The target is a DUF402 domain-containing protein from Actinomycetota.

Target sequence: MFPLGEDDHGLWLGAPDGTAVTRGTETPIRSPAFALLIPRSGWWTSVWNEATSDGTGFSFEVYADVCTPPERKGDVVDAIDLDLDVARHRDGSTILLDEDEFEDHRRAYAYPPRVVDQARAAAAELFGRVEDRLEPFGSTGERWLTRAVALG

Starting nanobody, numbered sequentially along the chain: QVQLVESGGGSVQPGGSLRLSCVVSGYTSRIVATGWFRQVPGKGLEWVSGIEVHTGTAYYADSVKGRFTISQDNAKNTVYLQMNSLKPEDTAMYYCAAGRARPGGIVEFDYWGKGTQVTVSS

Modelled complex:
Amino acid sequence: MFPLGEDDHGLWLGAPDGTAVTRGTETPIRSPAFALLIPRSGWWTSVWNEATSDGTGFSFEVYADVCTPPERKGDVVDAIDLDLDVARHRDGSTILLDEDEFEDHRRAYAYPPRVVDQARAAAAELFGRVEDRLEPFGSTGERWLTRAVALG
Amino acid sequence: QVQLVESGGGSVQPGGSLRLSCVVSGYTSRIVATGWFRQVPGKGLEWVSGIEVHTGTAYYADSVKGRFTISQDNAKNTVYLQMNSLKPEDTAMYYCAAGRARPGGIVEFDYWGKGTQVTVSS
Repeated sequence: MFPLGEDDHGLWLGAPDGTAVTRGTETPIRSPAFALLIPRSGWWTSVWNEATSDGTGFSFEVYADVCTPPERKGDVVDAIDLDLDVARHRDGSTILLDEDEFEDHRRAYAYPPRVVDQARAAAAELFGRVEDRLEPFGSTGERWLTRAVALG
Repeated sequence: QVQLVESGGGSVQPGGSLRLSCVVSGYTSRIVATGWFRQVPGKGLEWVSGIEVHTGTAYYADSVKGRFTISQDNAKNTVYLQMNSLKPEDTAMYYCAAGRARPGGIVEFDYWGKGTQVTVSS
């Protein structure tokens, strides 16, 4: 991933179209271009994905992952994935994903109650912002995605 | 565990039709797409068609647009591929697959059936 820049929302990273994805012995599937936001604060990161032109890859136009607050250490960003995800399909509909996985991991790993509460609160807030196209989920992320597309 | 079982393959003359079925068991909220891939002997795996589980939005490879229709019946956990106007180049092993979203929202097709053979010949 390449740094694209920074704005009031946070640090923007990107990758151009053509990242190979391999599954066992199958022909690799090319990943579309994407932009990633590392927000200044909050329990999430979000990706904006370019639509594929060859029809081989499904991608959500927006995909926000609930995680522990990202920590920047030079060129490294650390966060722990907390399973819950908020995604927007290309038709504009917004869904919450992986609630069943979150519940399984919560029990299996005995998540602290504060972490459970923060993850659920982050997912609920993200859902509203993504669904209502509140920035950066309106036009800002798509503008940064255009820069990522230009890298290829 | 997620399991996929295909059926409906067979032999047909050019211009004929077949309908493939795929019964999916062990669904979780992580499964966001299902679809069909095919493999001609000596060639790589080719994506044919896919459908978003939650919206029903369908996608097709250019080589099959207008001839193939993907659909789903979520009450029966079944995905269908209606194949019309079949050509000899459609001859392949057809695999049903199910995909989950990775962090970042790219769908990986991690779950596969054993495949069903489609043969189009005189």

Every complex described here was modeled, so both the structures and the binding outcomes are predictions rather than measurements.

## Round 1: V32F+F109M

In the starting nanobody, the first reference, V32 in CDR1 packed against the target's F60, and F109 in CDR3 against its F58. With V32F+F109M, predicted affinity fell, and both mutations were dropped. F32 reached the target's I95 and L97 as well as F60, and M109 stayed on F58. However, the binder's H54 lost I95, W47 lost T56, and G104 lost a backbone hydrogen bond to D65. The larger ring may have displaced neighboring contacts, though neither mutation was tested alone.

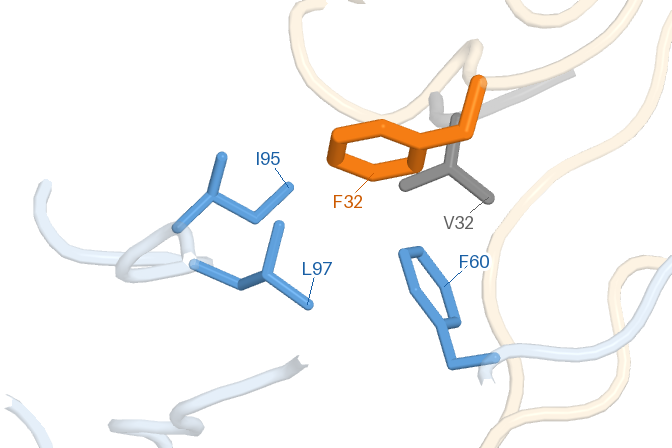
V32F is shown beside F60, I95 and L97, with the old side chain gray, the new one orange and target residues blue. Only one of the repeated predictions is pictured each time, with dashes for its possible hydrogen bonds; the description keeps to bonds found in a majority of the models.

## Round 2: E108P

E108 in CDR3 only grazed the target's R23. Predicted affinity rose with E108P, which became the reference. The proline itself merely brushed the target's T56 and G57, but its neighbors gained: V107 now packed on F60, and F109 on T56 and G57. The binder's W47 lost T56, and G104 lost its bond to D65. Proline restricts the backbone, so it probably helped by holding CDR3 in a shape suited to this target loop.

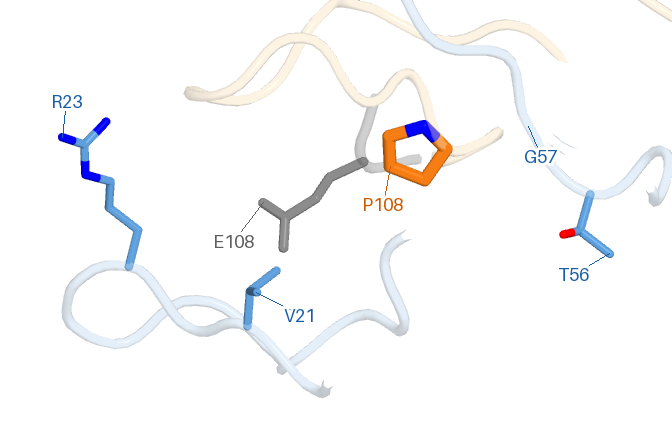
E108P is shown with the target's R23, T56 and G57.

## Round 3: F109Y

The binder's F109 now lay against the target's T56, G57 and F58. F109Y left predicted affinity about level, and the reference stood. Tyrosine kept G57 and F58 but not T56. The ring apparently did much the same job, with no evident benefit from the hydroxyl.

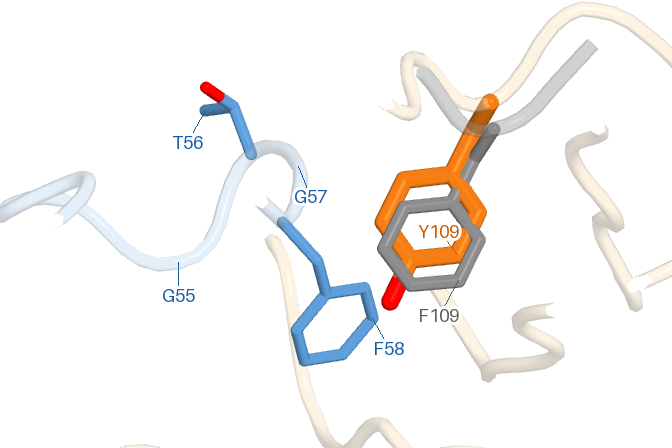
F109Y is shown along target residues G55 to F58.

## Round 4: P108L

P108 in CDR3 made only glancing contact with the target's T56 and G57. On the change to leucine, predicted affinity fell sharply, so proline stayed. L108 packed on the target's I29 and the binder's W47 regained T56, but V107 lost F60 and F109 lost G57. Both contacts had arrived with proline, suggesting that backbone shape mattered more here than a hydrophobic side chain.

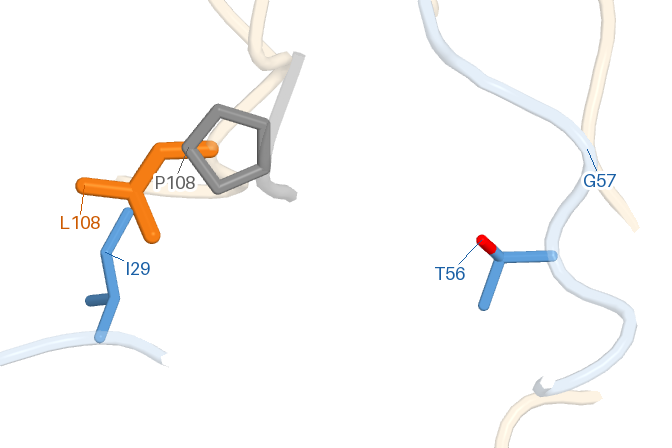
P108L is shown with the target's I29, T56 and G57.

## Round 5: G105Y

G105 in CDR3 formed a backbone-to-backbone hydrogen bond with the target's F60. G105Y brought a large fall in predicted affinity and was discarded. The variant could not be placed on the target with confidence, leaving no reliable contacts to interpret. Such a close backbone approach probably left no room for a ring, or required a conformation that favors glycine.

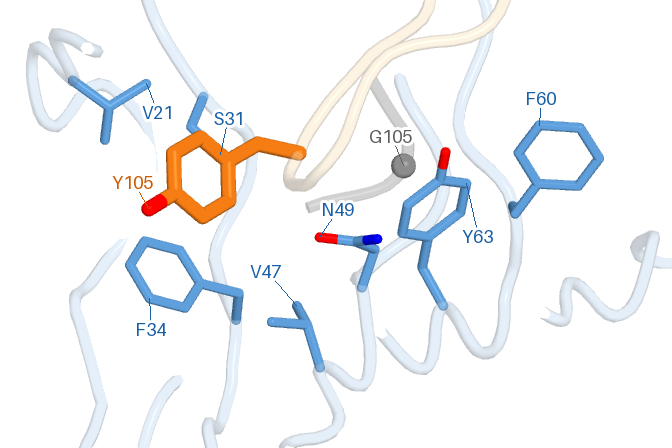
G105Y is overlaid on the reference's pose, among target residues including N49, F60 and Y63.

## Round 6: S29K+R30H

In the reference's CDR1, S29 lightly touched the target's D100, and R30 formed a salt bridge with E101, both on a helix. Predicted affinity was essentially unchanged by S29K+R30H, and the pair was not kept. K29 remained marginal, while H30 hydrogen-bonded to D100 and packed against D100 and E101. These contacts may have compensated for the salt bridge, or this acidic patch may have contributed little.

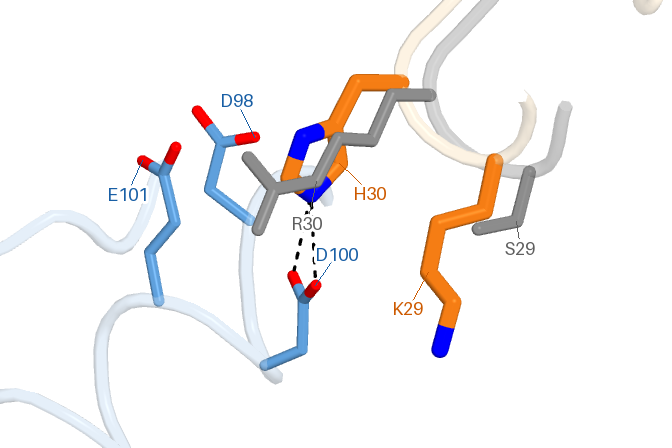
S29K and R30H are shown near the target's D98, D100 and E101.

## Round 7: V107Y+F109M

V107 in CDR3 paired its backbone with that of the target's F58 and packed on F58 and F60, while F109 covered T56, G57 and F58. V107Y+F109M made predicted affinity fall steeply, and the reference was retained. Y107 preserved valine's contacts and added the target's S59, and the binder's I106 gained S31. But M109 had no persistent contact, and the binder's A101 left Y63. Either the extra bulk at 107 or the missing ring at 109 could have unsettled the loop.

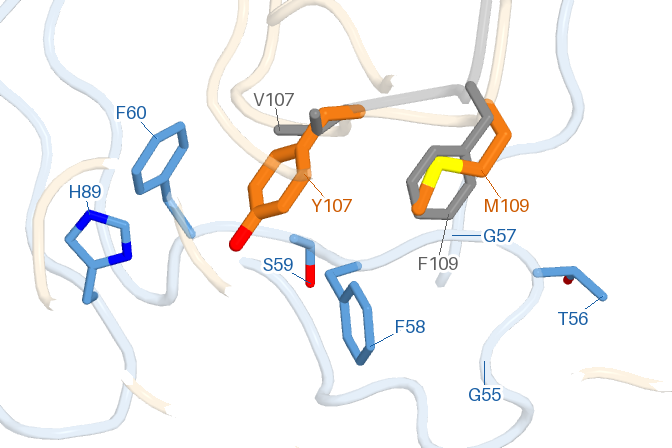
V107Y and F109M are shown with target residues G55 to F60 and H89.

## Round 8: A101D

A101 in CDR3 rested against Y63 on a target strand. With aspartate there, predicted affinity fell a long way, so alanine remained. D101 hydrogen-bonded to Y63, and the binder's E52 gained a hydrogen bond to H89. The new carboxylate, however, lay close to the target's D85 and D98. Repulsion between like charges probably outweighed the added bonds.

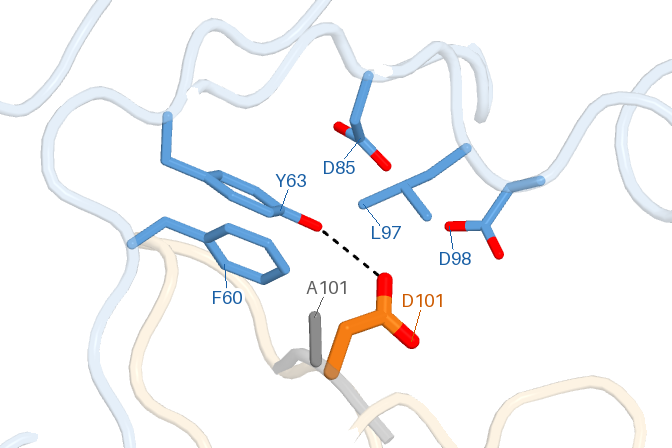
A101D is shown with the target's Y63, D85 and D98.

## Round 9: A33L+T55A

A33 in CDR1 touched the target's F58, and T55 in CDR2 packed against H89 and D91. The pair A33L+T55A raised predicted affinity and was carried forward. L33 covered G57 as well as F58, while A55 kept only H89. The binder's V32 gained F58 and E52 gained H89, although Y59 and F109 both lost F58. Leucine may have filled the space around F58 better, and alanine may have eased the fit at H89, but their contributions were not separated.

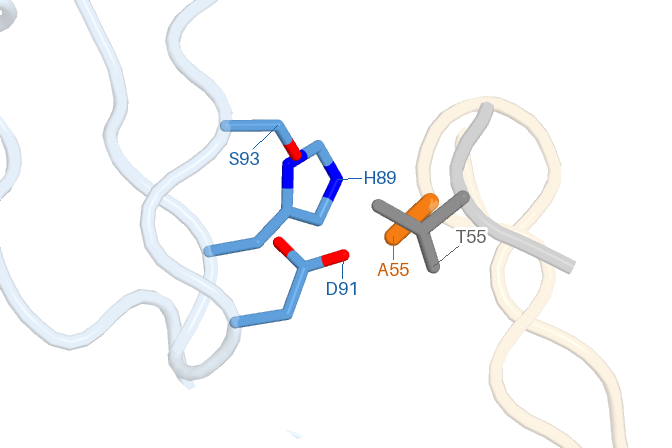
T55A is shown with the target's H89, D91 and S93.

## Round 10: R100Y+G104N

In CDR3, R100 formed a salt bridge with the target's E26 while lying near the like-charged R23, and the backbone of G104 hydrogen-bonded to N49. Predicted affinity fell with R100Y+G104N, and neither was adopted. Y100 hydrogen-bonded to R23 and E26, and N104 kept the N49 bond and added one to S31. Meanwhile, the binder's R30 came close to R23. The lost salt bridge, this new repulsion or reduced flexibility at 104 might each have offset the extra bonds.

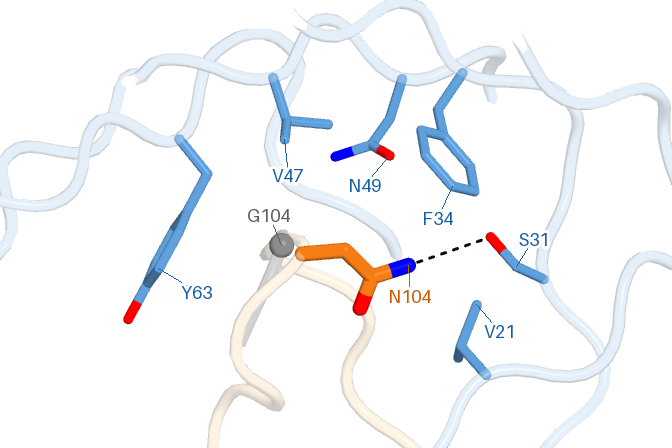
G104N is shown among target residues including S31, N49 and Y63.

## Round 11: E52L+A55Y

In CDR2, E52 packed against the target's F58 and H89, and A55 against H89. A large fall in predicted affinity followed E52L+A55Y, leaving the reference in place. L52 kept both partners, whereas Y55 left H89 for S93 and I95 and hydrogen-bonded to the backbone of T94. The binder's V32 and L33 both lost F58. The tyrosine may have pushed CDR1 off that ring, though removing the glutamate could also have mattered.

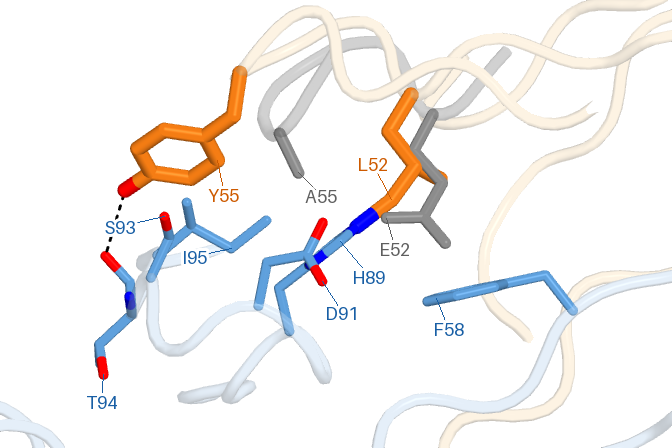
E52L and A55Y are shown with the target's F58, H89 and S93 to I95.

## Round 12: I106L+F109Y

In the reference's CDR3, I106 packed on the target's I29 and P32, and F109 on T56. Under I106L+F109Y, predicted affinity rose, making this the new reference. L106 lay against S31 and P32, and Y109 against G55 and G57. The binder also gained contacts along the same target loop: framework residues F37 and W47 met G55 and D54, respectively, and Y59 met S53. The pair seemed to seat that loop more fully. F109Y alone had been neutral in round 3, which points toward leucine, but that test preceded A33L+T55A and could not settle the credit.

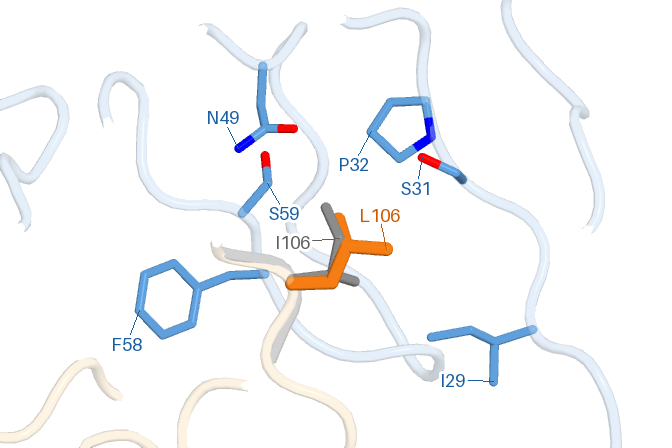
I106L is shown with the target's I29, S31 and P32.

## Round 13: V32I+A101I

V32 in CDR1 packed on the target's F58 and F60, and A101 in CDR3 on Y63. When both became isoleucine, predicted affinity fell markedly, and the pair was rejected. I32 kept the same partners, and I101 spread across F60, Y63 and L97. The binder's E52 gained a hydrogen bond to H89 and P108 reached I29, but L33 lost F58, H54 lost I95 and A55 lost H89. Added bulk around F60 probably levered these neighbors away.

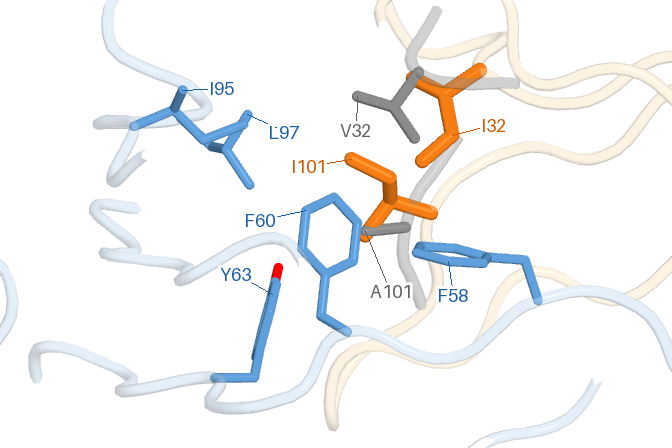
V32I and A101I are shown with the target's F58, F60, Y63 and L97.

## Round 14: Y59K+R100P

Y59 in CDR2 packed against the target's S53, while R100 in CDR3 no longer had a lasting contact. Y59K+R100P caused a steep fall in predicted affinity and was not kept. K59 only skimmed the target's G55, and P100 found no steady partner. The binder's F37 and Y109 lost G55 and W47 lost D54, despite gains by E52 at H89, P108 at I29 and Y109 at T56. Removing the tyrosine may have loosened the hold on the target loop, or proline at this position may have distorted CDR3.

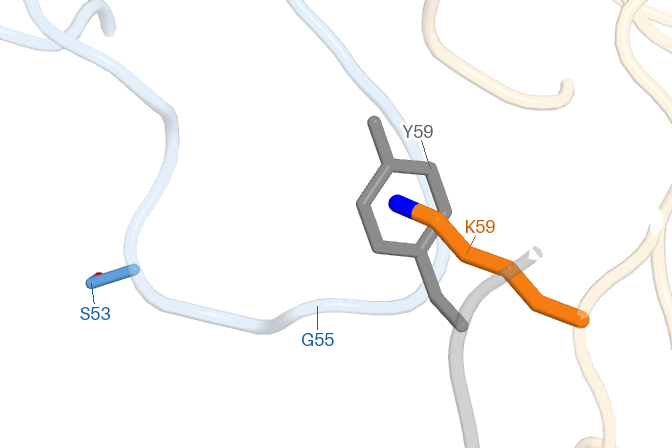
Y59K is shown with the target's S53 and G55.

## Round 15: L33F+R102S

L33 in CDR1 covered the target's G57 and F58, and R102 in CDR3 formed a salt bridge with E26 near the like-charged R23. Predicted affinity fell with L33F+R102S, so the reference held. F33 retained only F58, and S102 hydrogen-bonded to and packed against R23. The binder's D110 gained a salt bridge with R23, L106 reached V21 and P108 reached I29, while Y109 lost G55. Losing the E26 bridge or coverage of the target loop may have been responsible, but these mixed changes gave no clear explanation.

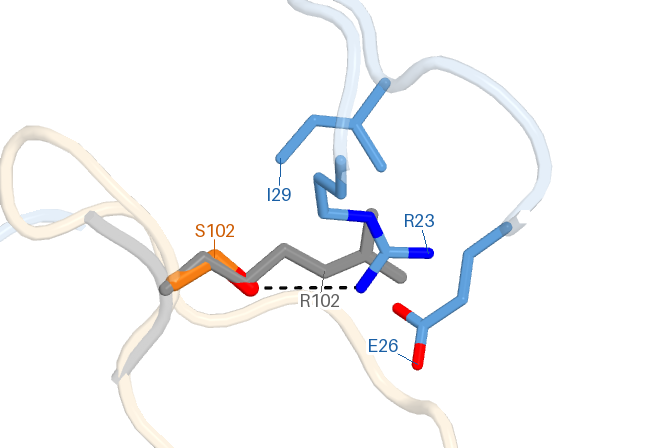
R102S is shown with the target's R23, E26 and I29.

## What the predictions favor

The best design came from round 12 and carried A33L+T55A+I106L+E108P+F109Y. Its predicted affinity was far above the starting nanobody's, and its interface was modeled with confidence.

Final sequence: QVQLVESGGGSVQPGGSLRLSCVVSGYTSRIVLTGWFRQVPGKGLEWVSGIEVHAGTAYYADSVKGRFTISQDNAKNTVYLQMNSLKPEDTAMYYCAAGRARPGGLVPYDYWGKGTQVTVSS

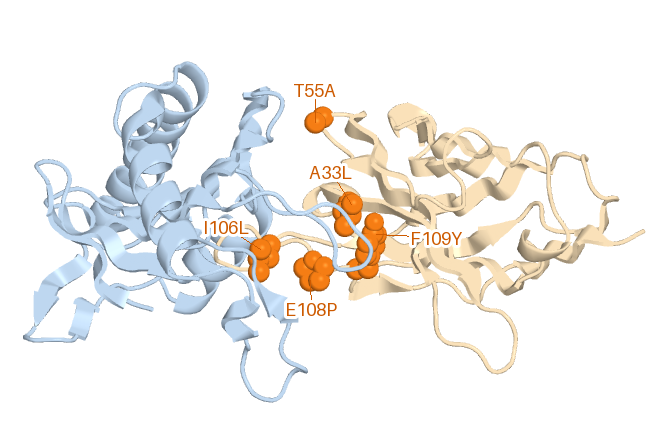
The final complex is shown with the target pale blue, the binder pale orange and the side chains that differ from the start as orange spheres.

The predictions favored a close fit around the target's S53 to F60 loop. The binder's G105 and V107 bonded to the backbone of F60 and F58, while V32, L33 and V107 supplied modest aliphatic side chains against one or both rings. F37, W47, Y59 and Y109 lined the rest of the loop with aromatics. Glycine was preferred at 105 and proline at 108, the latter probably for its backbone shape.

Around this core, the favored binder had small residues at 101 against the target's Y63 and at 55 against H89, and leucine at 106 against S31 and P32. It also kept E52 on F58 and H89, H54 on I95, the G104 backbone bond to N49, and R102 paired with E26. Many of these preferences rested on paired mutations, and binder positions 29 and 30 tolerated the one change tried.

The predictions argued against negative charge at binder position 101, near the target's D85 and D98, and against a bulky residue at 105. Variants with larger side chains at 32, 55, 101 or 107 also fared poorly, so extra contacts were best avoided when they cost the existing fit around the target's F58 and F60.